# Tuning a minibinder against a histidine phosphatase family protein

The target is a histidine phosphatase family protein, or possibly one domain of it. Its site consists mostly of loops and short helices, mixing prolines, leucines and tryptophans with several arginines.

Target sequence: MSDGASTAAGPVRTTVHVLRHGEVHNPAKVLYGRLPGYHLSERGRAQAAAAAEWLAGHDVVYIVASPLERAQETAAPIAESHALSIDTDDDLIESWNTFEGQKVAPGDGALRDPRNWPRLRDPRKPSWGEPYDEVAARMTAALHRARLKAAGHEAVCVSHQLPVETLRRAMTGRKLAHLPLPHSRLCNLASITSFTFDDDRLIRWGYTEPWGI

The binder has 75 residues and three helices.

Starting sequence: FNKTFEEITKEMKELYKEYLKEYDPDISEEDLEEDADDFVEDIKEGREIMSDLTLEEFYNNLLNVLFVMYLALYQ

The two are predicted to dock like this:
């Protein structure tokens, strides 16, 4: 039987799986952003377990997560099933915005009061949140750090909705859009966006919802 | 930039109604239309508050408002 070792000067093939964290317990309907103290709900823990089950047959050798509790908690069952520790990469953190900590539900949320809208008015430099090109840059840097750590194998990165979506758009040559569409253009809870590289060159990507229906 | 205020308001009303349906899939048509009309009144008030903006700048501001509403919905 062959040992499977590469004997050619071919490229090093690496896959990086980028997860969005599972559902967060948030009965007050707060935009929690980067705030500490927001943890996975019971459903979020089940979603993380489903992601770990999907990844259990994969050759994962490196796991890294956002410093926020919900991302660390989502990574935990994956780390357990692969007998790996979880590294932390600050570049995987949620995007920053000025409405963090506010209730934003319809009817009585802060965004139904037009007096709050001037905080969102900068047409050339967003004053309300982290610029998309900066999110793309830090997420791309974190993606490639994980790729190098898992060279020839697979890595897992756990991050957040807007950073993962921004990364996907940057990696696939899509414009970084302001407005999310009502369609399924955003990554779902505990979804896995996987990027496969030959050395540093992206050769394919895919999307999976291990928990979904 | 070639949208009128009426066109912008109509577009934003449509986007807001889609947001409301995502937030509350069981909302009645009557309640949906009423809340969306209230949002249109908010847009008119917002235009007065930000009268120093060009219409294009105001349109981009409204897109940012809806973006944050959707971000909160999907977080």

All structures and binding changes here come from computational assessment of modelled interfaces, with nothing measured. Mutations are always in the binder and are made on the working design, the best one so far.

## Design 1

Leucine goes in place of Ile43 in helix 2, and phenylalanine in place of Val65 in helix 3. Both original residues touch target Trp117, and the valine also meets Leu120. Predicted binding is reduced, so the starting sequence stays. Phe65 adds target Leu111, but binder Phe39 and Asn61 lose their contacts with target Trp117, suggesting disturbed packing around that ring.

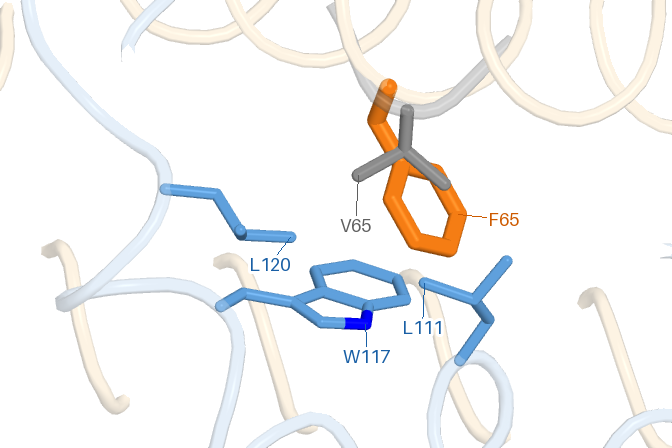
Phenylalanine (orange) in place of Val65 (gray), with target Leu111, Trp117 and Leu120 (blue). The close-ups each come from a single predicted structure, whose polar contacts are dashed; the text counts only contacts that most of the models share.

## Design 2

Helix 3 takes arginine in place of Asn64 and histidine in place of Tyr74. The asparagine contacts target Leu120, Trp128 and His178, while the tyrosine's backbone hydrogen-bonds to target Arg20. Predicted binding is improved, and this becomes the working design.

Arg64 bonds to the target backbone at Leu120 and Arg121 and lies against Pro123 and His178. The His74 backbone adds a bond to target Gln161. Arginine's reach and multiple donors plausibly suit exposed backbone carbonyls, though neither mutation is tested alone.

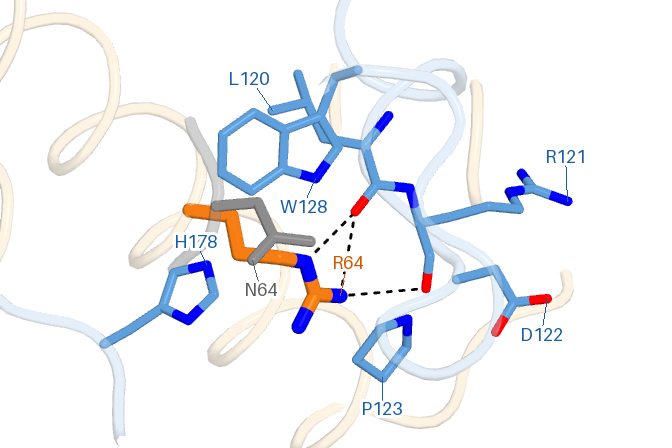
Arginine in place of Asn64, with target Leu120, Arg121, Pro123 and His178.

## Design 3

This design has phenylalanine in place of Asn61, glutamine in place of Arg64 and isoleucine in place of Val68. The first two originally bond to the target backbone at Trp117, Leu120 and Arg121; the valine sits among target Val104, Leu111, Leu120 and Trp128. The set is predicted to weaken binding and is dropped. Ile68 reaches target Phe99 and Gln64 bonds to target Trp128, but the backbone bonds disappear, a likely cost.

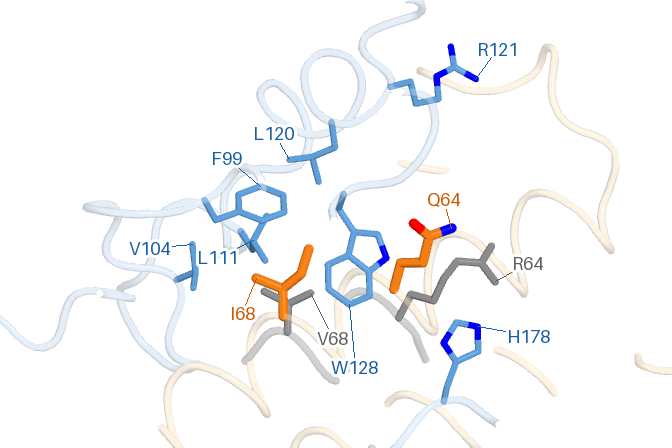
Isoleucine in place of Val68 and glutamine in place of Arg64, with target Phe99 and Trp128.

## Design 4

Helix 3 receives histidine in place of Phe58, which grazes target Trp117, and phenylalanine in place of Val65, which touches target Leu111, Trp117 and Leu120. Predicted binding is greatly reduced, and neither is kept. His58 makes no stable contact, and binder Asn61 again loses its bond to target Trp117. Phenylalanine may be too bulky at position 65.

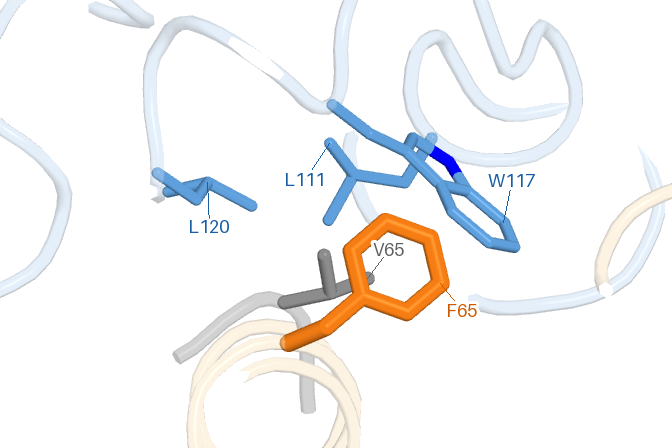
Phenylalanine in place of Val65, with target Leu111, Trp117 and Leu120.

## Design 5

Phenylalanine in place of Asn61 and glutamine in place of Arg64 again replace the two backbone-binding side chains, now with leucine in place of Val68, beside target Leu111 and Trp128. The combination is predicted to be harmful and is discarded. Gln64 retains a bond to target Leu120, but the Phe61 ring cannot supply asparagine's hydrogen bonds, and Leu68 loses target Val104. Either loss could contribute.

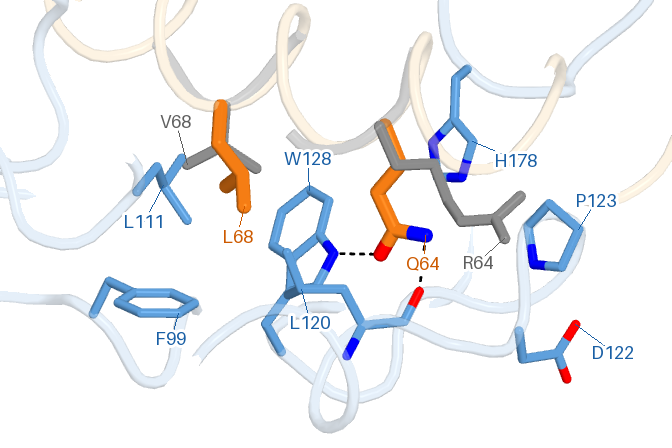
Glutamine in place of Arg64 and leucine in place of Val68, with target Leu120 and Trp128.

## Design 6

Serine goes in place of Asp42, helix 2's salt-bridge partner for target Arg112, and lysine in place of Arg64, which bonds to target Leu120 and Arg121. Predicted binding is essentially unchanged, and the working design stands. Ser42 hydrogen-bonds to target Arg112, and Lys64 to the target backbone at Leu120 and Asp122. Each apparently preserves much of its predecessor's role.

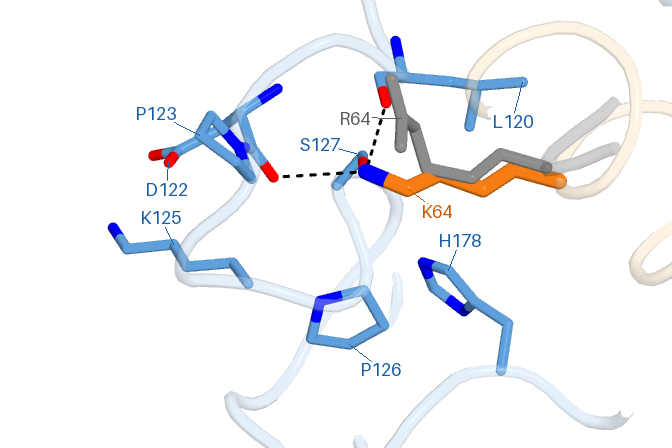
Lysine in place of Arg64, with target Leu120, Asp122 and His178.

## Design 7

Helix 3 takes methionine in place of Asn61, leucine in place of Met69 and phenylalanine in place of Tyr70. Their respective target partners are the Trp117 and Leu120 backbone, Pro106 and Leu111, and Leu186. Predicted binding is reduced, so the set is dropped. Met61 keeps its neighbours without hydrogen bonds, Leu69 loses target Pro106, and Phe70 shifts to target Pro182. Losing the asparagine's bonds is again a plausible cause.

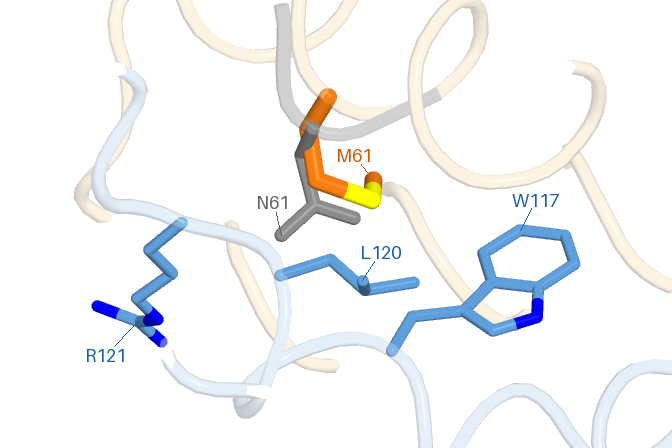
Methionine in place of Asn61, with target Trp117, Leu120 and Arg121.

## Design 8

Serine goes in place of Phe67, which rests on target Leu162, His178 and Pro180, and tyrosine in place of His74, whose backbone bonds to target Arg20 and Gln161. The pair is predicted to be harmless but is not adopted. Ser67 only skims the target, while Tyr74 keeps the Arg20 bond and meets target Arg185. The ring at 67 seems dispensable, unless new contacts compensate.

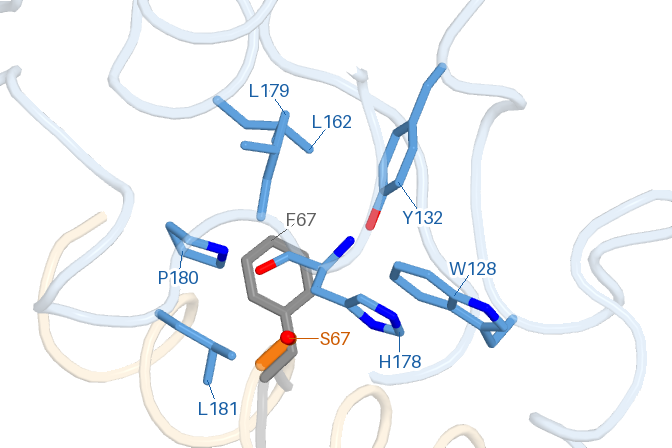
Serine in place of Phe67, with target Leu162, His178 and Pro180.

## Design 9

Helix 1 takes phenylalanine in place of Tyr23, which touches target Lys29, Ala105 and Pro106. Helix 2 takes threonine in place of Asp38, which brushes target Arg112. Predicted binding is about unchanged, and neither carries forward. Phe23 keeps the same partners, suggesting the hydroxyl matters little, while Thr38 hydrogen-bonds to target Arg112 without evident benefit.

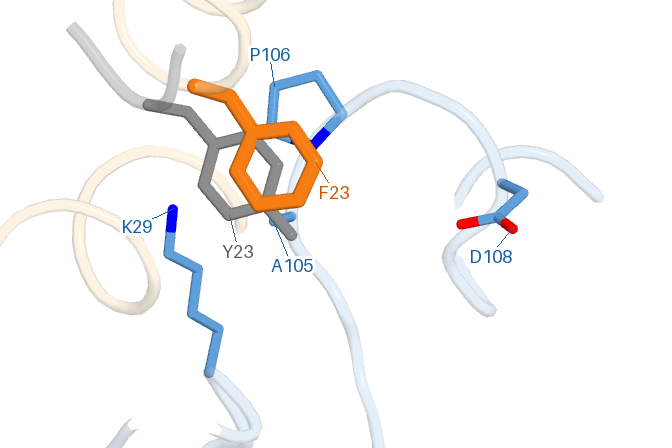
Phenylalanine in place of Tyr23, with target Lys29, Ala105 and Pro106.

## Design 10

Each helix changes, with valine in place of Leu20, isoleucine in place of Phe39 and arginine in place of Leu62. Leu20 touches target Pro106, Phe39 target Arg112 and Trp117, and Leu62 that same tryptophan. Predicted binding is sharply reduced, and all are rejected. No reliable bound arrangement emerges, so contacts cannot explain the result. A charge among the nonpolar residues around target Trp117 is one possible cause.

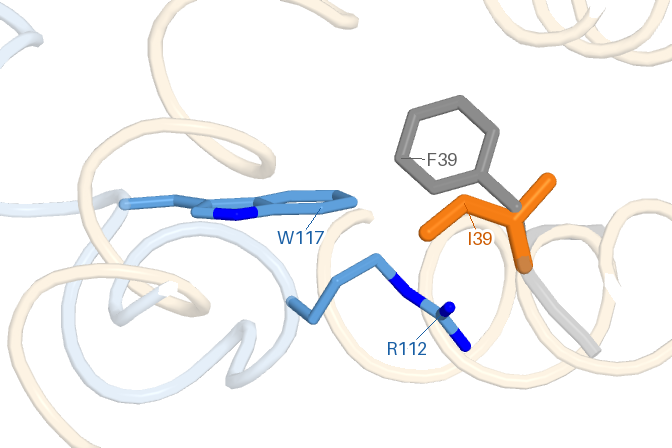
Isoleucine in place of Phe39, overlaid on the earlier design's pose, with target Arg112 and Trp117.

## Design 11

The mutations are alanine in place of Lys10, tyrosine in place of Leu20 and isoleucine in place of Leu73. The helix 1 lysine has no lasting target contact, and both leucines touch target Pro106. Together they are predicted to strengthen binding, and all three enter the working design.

Tyr20 covers target Pro106 and Gly107, Ile73 keeps the proline contact, and Ala10 remains off the interface. Aromatic rings often stack well on proline, which may explain the gain, although the tyrosine's effect is not isolated.

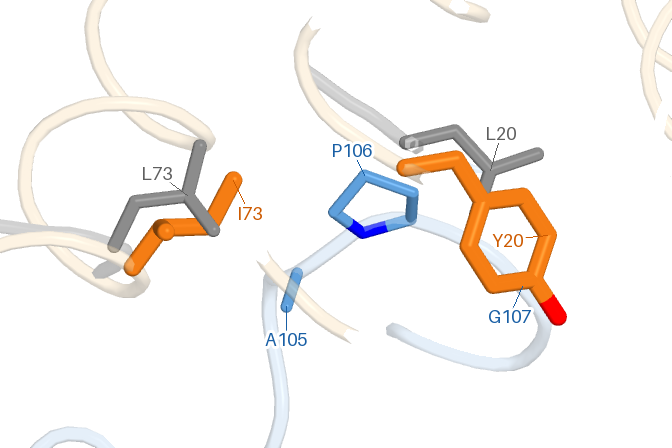
Tyrosine in place of Leu20 and isoleucine in place of Leu73, with target Pro106 and Gly107.

## Design 12

Alanine goes in place of Leu62, tyrosine in place of His74 and glutamate in place of the terminal Gln75. The originals contact target Trp117, Arg20 and the Val30 to Tyr32 loop, respectively. The set is predicted to be very harmful and is discarded. Ala62 loses the tryptophan, and Glu75 holds only target Tyr32. Lost packing and glutamate's inability to donate glutamine's hydrogen bonds are likelier causes than Tyr74, which design 8 tolerates.

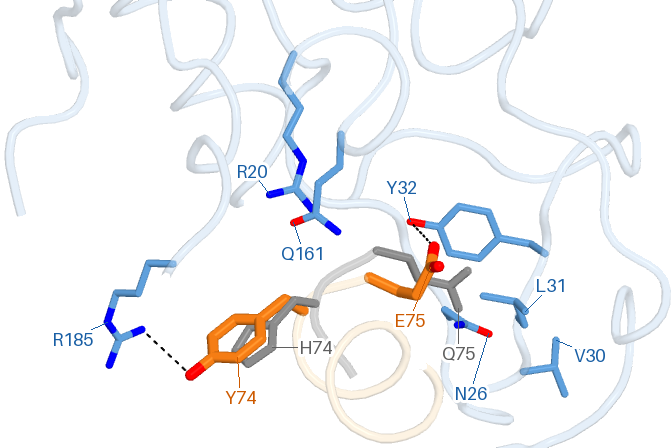
Glutamate in place of Gln75 and tyrosine in place of His74, with target Arg20, Val30 and Tyr32.

## Design 13

Helix 2 takes lysine in place of Ile49, which touches target Pro114 and Arg115. Helix 3 takes tryptophan in place of Tyr70, which touches target Leu186. Predicted binding is reduced, so neither is kept. Lys49 loses the proline, and Trp70 moves to target Gln161. Weaker nonpolar packing, or a positive charge beside target Arg115, may be responsible.

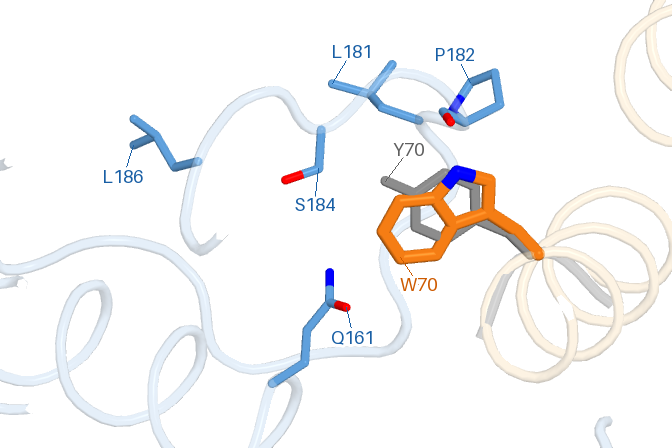
Tryptophan in place of Tyr70, with target Gln161 and Leu186.

## Design 14

Aspartate goes in place of Tyr16, which contacts target Pro106, Gly107 and Arg112 from helix 1, and asparagine in place of Asp42, which pairs with that arginine. These mutations are predicted to weaken binding and are dropped. Asp16 forms a salt bridge with target Arg112 but loses the other partners, and Asn42 trades its salt bridge for a hydrogen bond. Since design 6 tolerates an uncharged position 42, the missing tyrosine is the likelier cause.

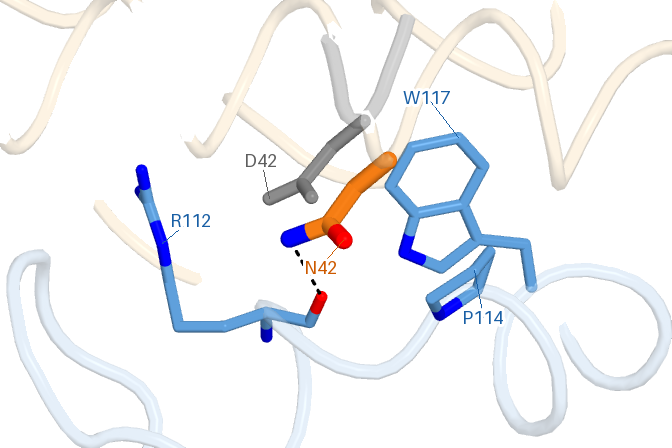
Asparagine in place of Asp42, with target Arg112, Pro114 and Trp117.

## Design 15

This design has alanine in place of Leu53, tyrosine in place of Leu62 and arginine in place of Gln75. Leu53, in a loop, grazes target Arg121; Leu62 touches target Trp117; Gln75 bonds to the target backbone at Val30 and Tyr32. Predicted binding is greatly reduced, and the working design stays. Ala53 has no stable contact, and Tyr62 scarcely reaches the tryptophan. Arg75 gains a salt bridge to target Glu94, apparently too little to offset the lost packing and glutamine bonds.

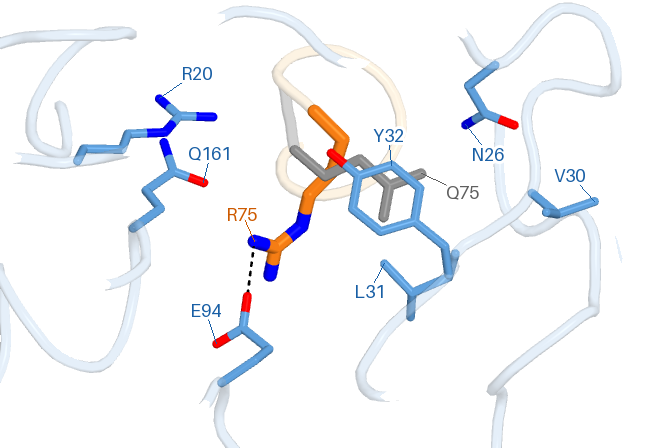
Arginine in place of Gln75, with target Val30, Tyr32 and Glu94.

## Design 16

Isoleucine goes in place of Tyr20, glutamate in place of Arg64 and isoleucine in place of Val65. Their respective target partners include Pro106 and Gly107, the Leu120 and Arg121 backbone, and Leu111 and Trp117. The set is predicted to be harmful and is not kept. Ile20 loses target Gly107, Ile65 adds target Leu120, and Glu64 bonds instead to target Ser127 and Trp128. A carboxylate cannot donate to backbone carbonyls, which probably contributes.

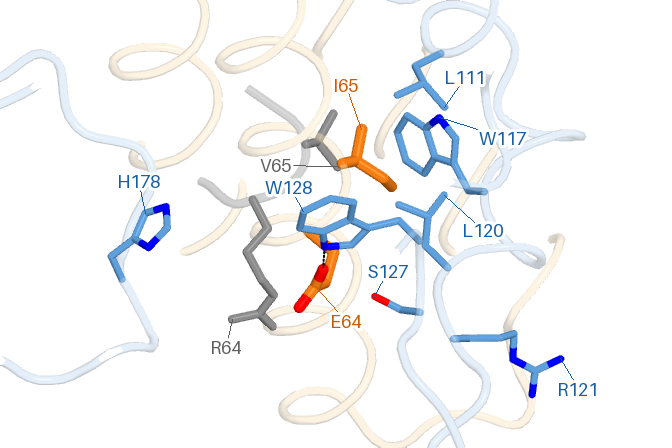
Glutamate in place of Arg64 and isoleucine in place of Val65, with target Leu120, Ser127 and Trp128.

## The final design and what the predictions favor

Design 11 is the best overall, with predicted binding greatly improved over the start and a confidently modelled interface. Its new residues are Ala10, Tyr20, Arg64, Ile73 and His74.

Final sequence: FNKTFEEITAEMKELYKEYYKEYDPDISEEDLEEDADDFVEDIKEGREIMSDLTLEEFYNNLLRVLFVMYLAIHQ

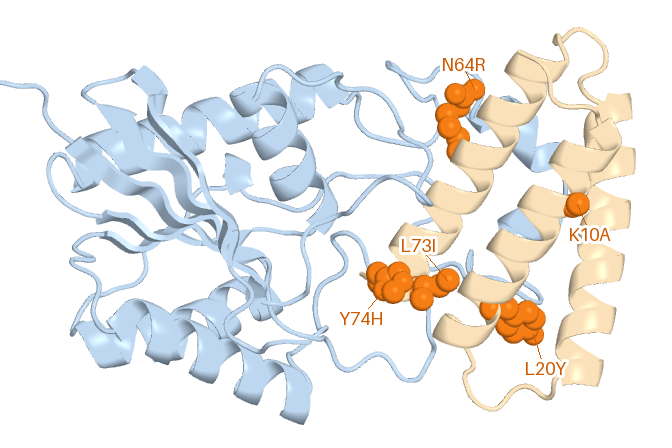
The final complex, with the target pale blue, the binder pale orange and side chains that differ from the start as orange spheres.

Because the mutations come in groups, preferences at single positions are inferences. The predictions favor side chains that donate hydrogen bonds to the target backbone: asparagine at binder position 61, arginine or lysine at 64, and glutamine at 75. They also favor binder Tyr16 and Tyr20 against target Pro106 and Gly107, and closely fitted nonpolar packing around target Trp117 from binder Phe39, Ile43, Leu62 and Val65. Binder positions 23, 38, 42, 67 and 74 appear more tolerant.

The predictions disfavor nonpolar residues at binder position 61, a bulky ring at 65, an acid at 16 or 64, a charged side chain at 75, and small, aromatic or charged replacements for Leu62. New salt bridges and extra packing do not appear to repay the loss of hydrogen bonds to this target's backbone.